A binder for this site on a bacterial arsenate reductase-related protein of the glutaredoxin family faces a mixed chemical problem. The largely helical surface places leucines and phenylalanines near arginines, a glutamate and several amides, so nonpolar side chains must be covered without stranding their polar neighbors.

Target sequence: MLRSLLMTRVSQVCHCAFCIDANALRLAQRSGGMAKVEAVATWRDSTLFSDQERAALAYAEAVSATPPVVDDALKAALRHHFSEQAITEMTSLLAFQNLSARFNAALDIPSQGLCVMPGEKHDA

Starting 67-residue minibinder: MSPAFMENLSDDDADRVREALARLVGEFFADVRDAAERGDFDGVKQAGIDAQREFLDIDDLIDELEQ

All structures and binding outcomes here are computed by a predictive model, and none is measured. Substitutions are always in the binder, and each variant is compared with the parent sequence, the best design up to that point.

L24->K replaces a first-helix leucine that rests against target F96. The variant should bind far less avidly than the parent sequence. K24 finds no stable partner, although binder R18 gains a salt bridge to target E89. A charge is probably poorly suited to this aromatic neighborhood.

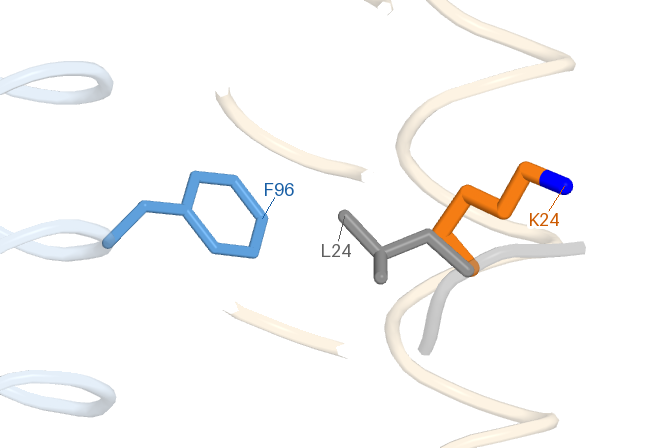
L24->K near target F96, with the old side chain gray, the new one orange and target residues blue. Only one of the repeated predictions is pictured each time, with dashes for its possible hydrogen bonds; the description keeps to bonds found in a majority of the models.

D57->Q removes a second-helix carboxylate paired with target R26. Predicted affinity holds. Q57 makes no lasting contact, suggesting that this salt bridge is dispensable, perhaps because binder D60 also pairs with that arginine.

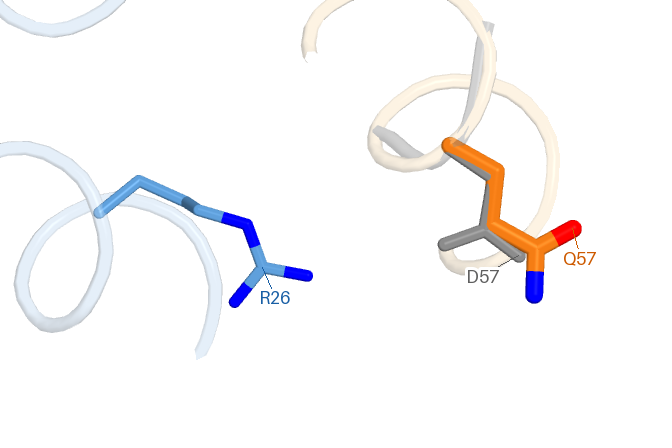
D57->Q near target R26.

G48->P and F55->I together alter a glycine whose backbone hydrogen-bonds to target N104 and a ring lying against target M7, L93, F96 and Q97. The prediction is a severely impaired binder, which the model cannot place with confidence. Proline may distort the second helix and isoleucine may underfill the ring's space, but their effects cannot be separated.

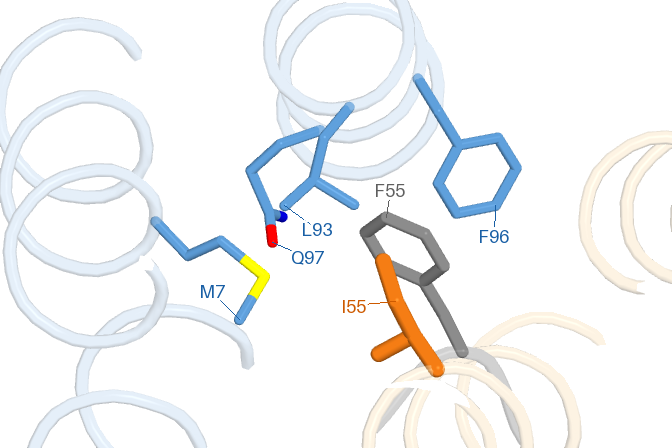
F55->I among target M7, L93, F96 and Q97.

D59->N neutralizes an aspartate that touches target M7 and forms salt bridges with target R3 and R30. This variant should bind more avidly, and it becomes the parent sequence. N59 retains only contact with R3, while binder L56 reaches target N23. These contacts do not readily explain the gain.

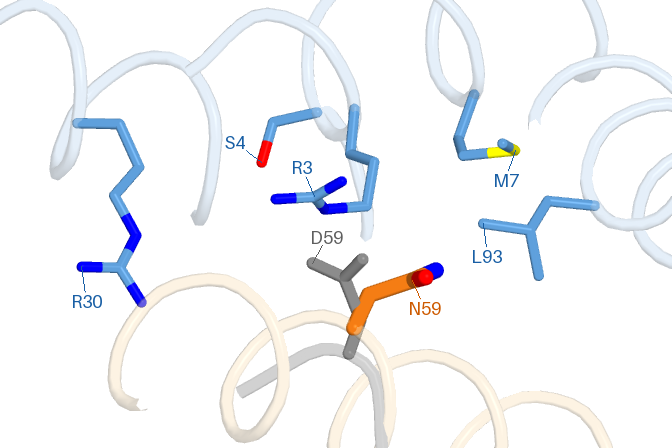
D59->N with target R3, S4, M7, R30 and L93.

Q67->W enlarges the C-terminal residue, which only grazes target R30. Computed affinity decreases. W67 has no consistent partner, so the substitution may simply leave a large nonpolar ring exposed.

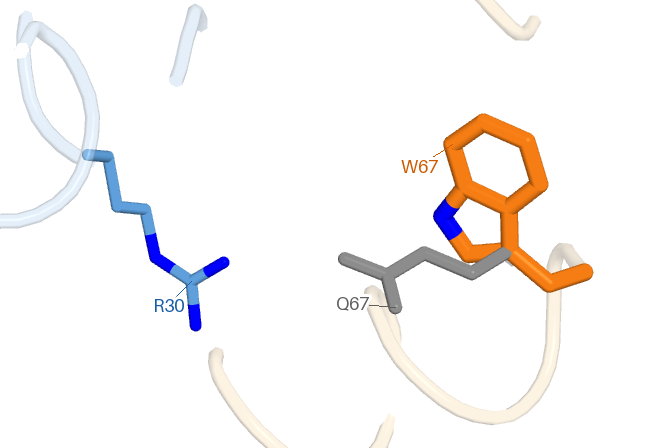
Q67->W near target R30.

L21->R changes a first-helix leucine in marginal contact with target L93. The model indicates an improved binder, and the substitution is carried forward. R21 forms a salt bridge with target E89, and binder F5 gains contact with target F82. Exchanging a little-used leucine for a complementary charge plausibly accounts for the improvement.

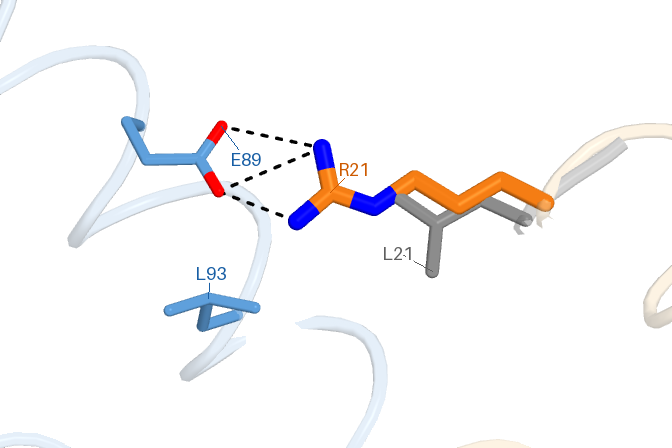
L21->R with target E89 and L93.

R53->F replaces a second-helix arginine hydrogen-bonded to target Q112. The variant should bind about as well as the parent sequence, which is retained. F53 settles against target F18 and L114, while binder L56 loses target N23. The new nonpolar packing may roughly offset what is lost.

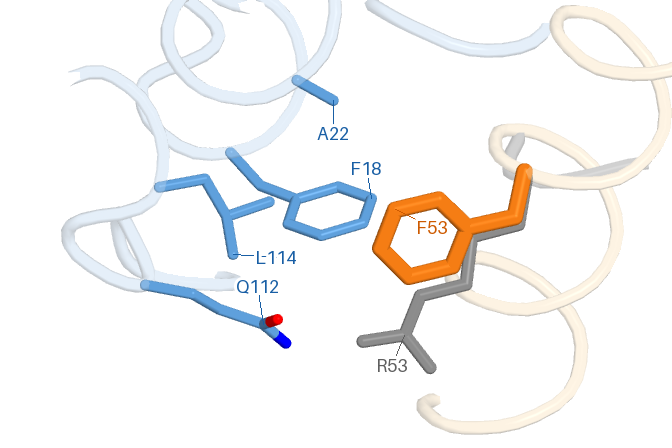
R53->F with target F18, A22, Q112 and L114.

E66->S shortens an acidic residue, near the binder's C-terminus, that pairs with target R3. As a result, predicted affinity falls. S66 has no stable contact, and binder F5 loses target F82, although binder A4 gains target L2 and R3. The missing charge pair is a plausible cause.

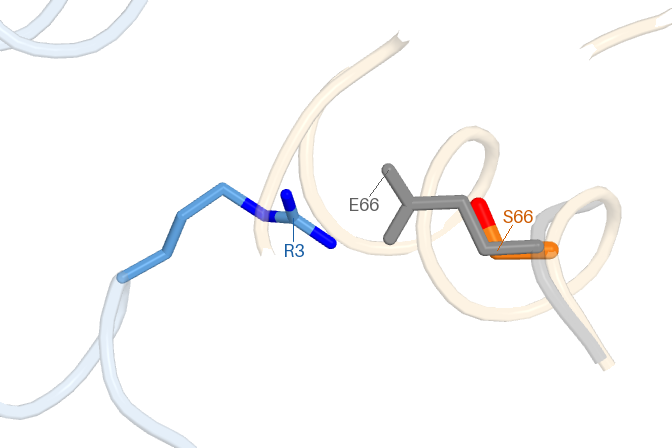
E66->S near target R3.

F5->Y adds a hydroxyl to a ring in the N-terminal loop that contacts target L2, R3, F82, A86, E89, M90 and L93. The model rates this an equivalent binder, and F5 stays. Y5 keeps only A86 and E89, a loss of packing that leaves the unchanged outcome unexplained.

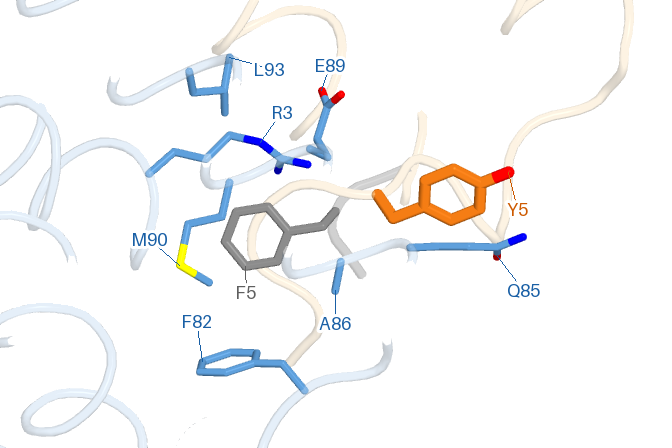
F5->Y with target R3, F82, Q85, A86, E89, M90 and L93.

L24->I moves the branch point of the side chain that meets target F96. This variant is expected to bind less avidly. I24 loses steady contact and binder V25 meets F96 instead, while binder E7, F41 and F55 each lose a target contact. The change in shape may shift packing across the interface.

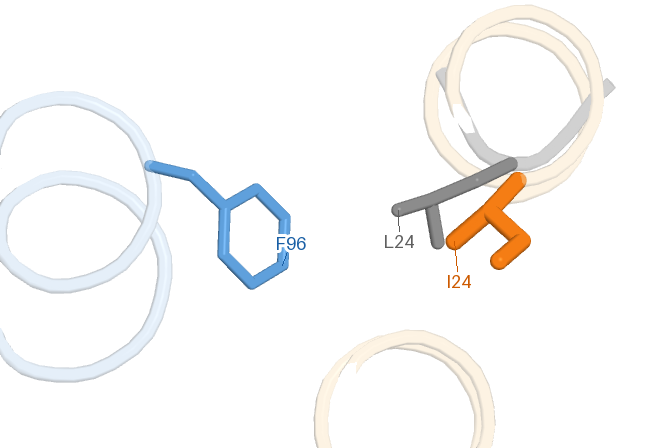
L24->I near target F96.

E7->D and L24->V shorten a loop residue that hydrogen-bonds to target S83 and touches target Q85, along with the leucine against target F96. Computed affinity is essentially unchanged, and neither is adopted. D7 keeps the hydrogen bond, V24 has no stable partner, and binder A4, F5 and L56 gain contacts. Direct contact from position 24 is therefore apparently not essential, at least alongside D7.

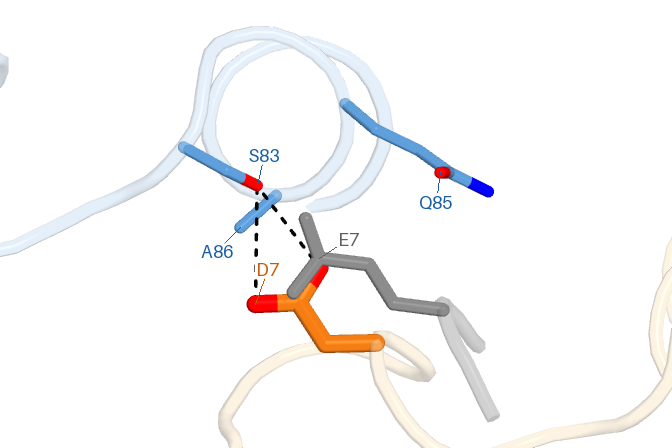
E7->D with target S83, Q85 and A86.

R53->F and N59->D together replace the arginine bonded to target Q112 and the asparagine resting on target R3. The prediction is an improved binder, and both enter the parent sequence. F53 contacts target F18, Q112 and L114, while D59 pairs with target R3 and R30 and adds a backbone hydrogen bond to R3. Binder R18 replaces R21 as the partner of target E89, binder A4 gains target L2 and R3, and binder E7 loses its earlier contacts. Because R53->F alone was neutral and removing D59 earlier was favorable, the benefit probably depends on the surrounding sequence.

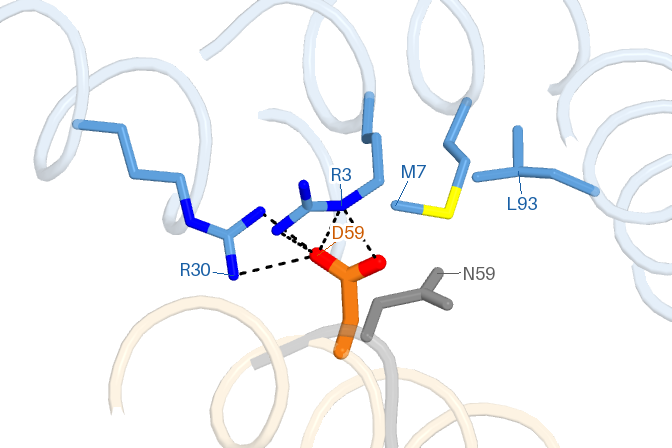
N59->D with target R3, M7, R30 and L93.

F5->W and D63->I enlarge the loop ring lying between target L2, F82 and M90 and remove a carboxylate paired with target R3 and R30. The variant should bind less avidly than the parent sequence. W5 gains target L6 and L93 but loses F82, I63 merely touches R30, and the backbone hydrogen bonds from binder A4 and D59 to R3 disappear. Poorer engagement of the arginines may be responsible, though neither substitution is tested alone.

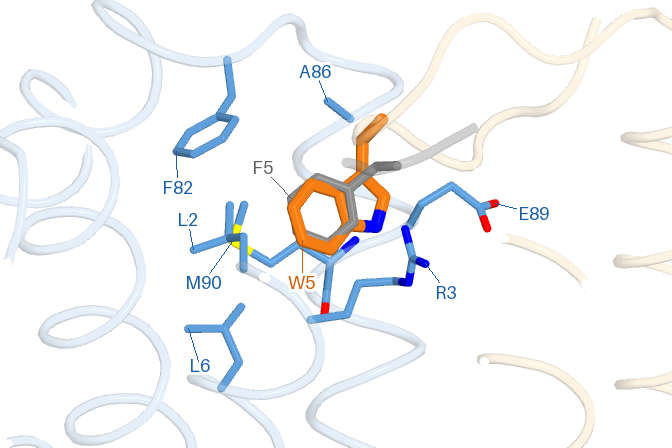
F5->W with target L2, R3, L6, F82, A86, E89 and M90.

E7->Y puts a ring at a loop position that now only brushes target A86. Modelled affinity decreases. Y7 hydrogen-bonds to target E89, but binder F5 loses that residue and binder A4 loses target L2 and R3. The tyrosine may gain its contact by displacing the rest of the loop.

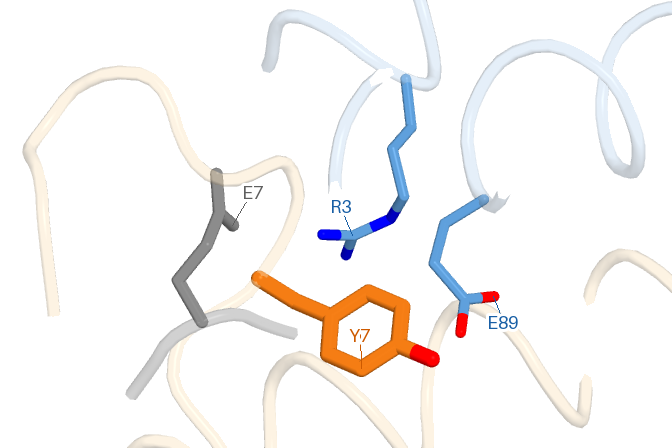
E7->Y with target R3 and E89, the old binder superimposed on the new pose.

M6->Q and G48->K change a loop methionine lying against target E89 and the glycine bonded to target N104. The model indicates a greatly impaired binder. Q6 scarcely reaches E89, while K48 hydrogen-bonds to target S100 and N104 and presses against target F103 and I109. Despite these added contacts, lysine may crowd a close approach between helices, although M6->Q could also contribute.

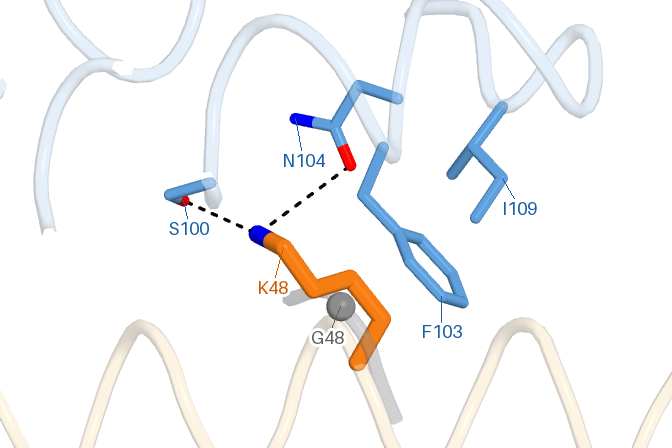
G48->K with target S100, F103, N104 and I109.

F41->L and L56->D alter two second-helix residues, one just reaching target L107 and the other covering target M7, A22 and R26. This variant should bind more weakly. L41 has no steady partner, D56 keeps only R26, and binder D57 loses its salt bridge to that arginine. Lost nonpolar packing at position 56 is a reasonable explanation, but it is not isolated.

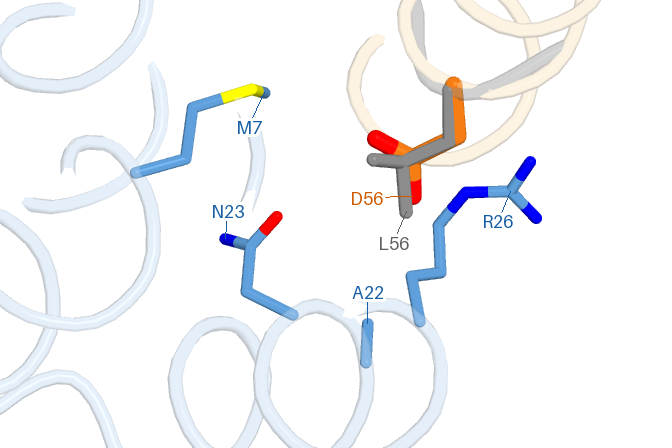
L56->D with target M7, A22, N23 and R26.

F53->L reduces the side chain lying against target F18, Q112 and L114. Predicted affinity holds, and the parent sequence is kept. L53 touches only F18, suggesting that the other two contacts add little.

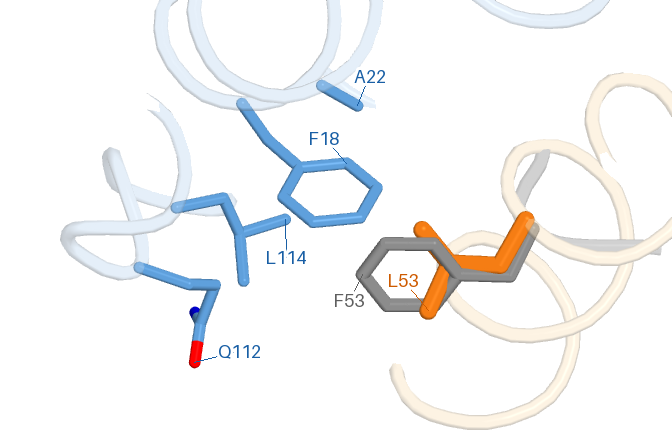
F53->L with target F18, A22, Q112 and L114.

The best design overall carries L21->R and R53->F, with position 59 returned to aspartate. It has a confidently modelled interface and is predicted to bind far better than the starting design.

Final sequence: MSPAFMENLSDDDADRVREARARLVGEFFADVRDAAERGDFDGVKQAGIDAQFEFLDIDDLIDELEQ

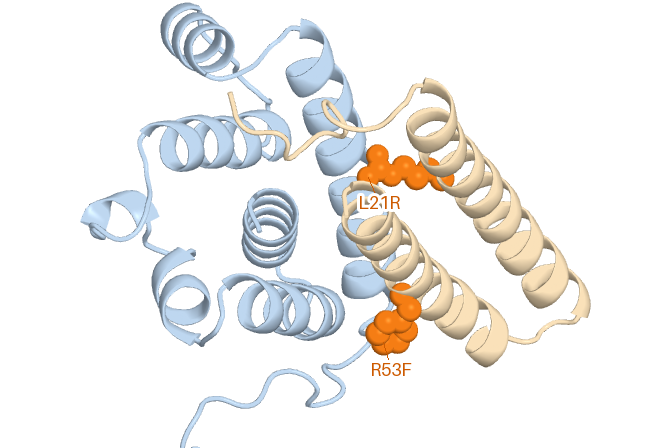
The final complex, with the target pale blue, the binder pale orange and side chains that differ from the start shown as orange spheres.

The predictions favor a binder that covers the target's nonpolar patches and meets its charges with opposite ones. Binder L24, F28, V32 and F55 cover target L93, F96, L99 and F103, binder I49 and F53 meet target F18, and binder L56 lies over target M7 and A22. Binder Q52 supplies hydrogen bonds to target Q97 and S100, and binder F5 packs near target F82 and M90. Several of these positions are never varied, so their roles rest on the modelled structure. Leucine can serve at position 53 and tyrosine at position 5.

Acidic residues at binder positions 60, 63 and 66 appear suited to the cluster of target R3, R26 and R30, whereas the charge at 57 is dispensable and the preference at 59 depends on context. Arginine is favored at binder position 21, near target E89, although binder R18 makes that salt bridge in the final model. The predictions argue against lysine or isoleucine at position 24, tyrosine at 7 and tryptophan at 67. On the less certain evidence of paired substitutions, they also favor keeping glycine at 48 and avoiding an acid at 56.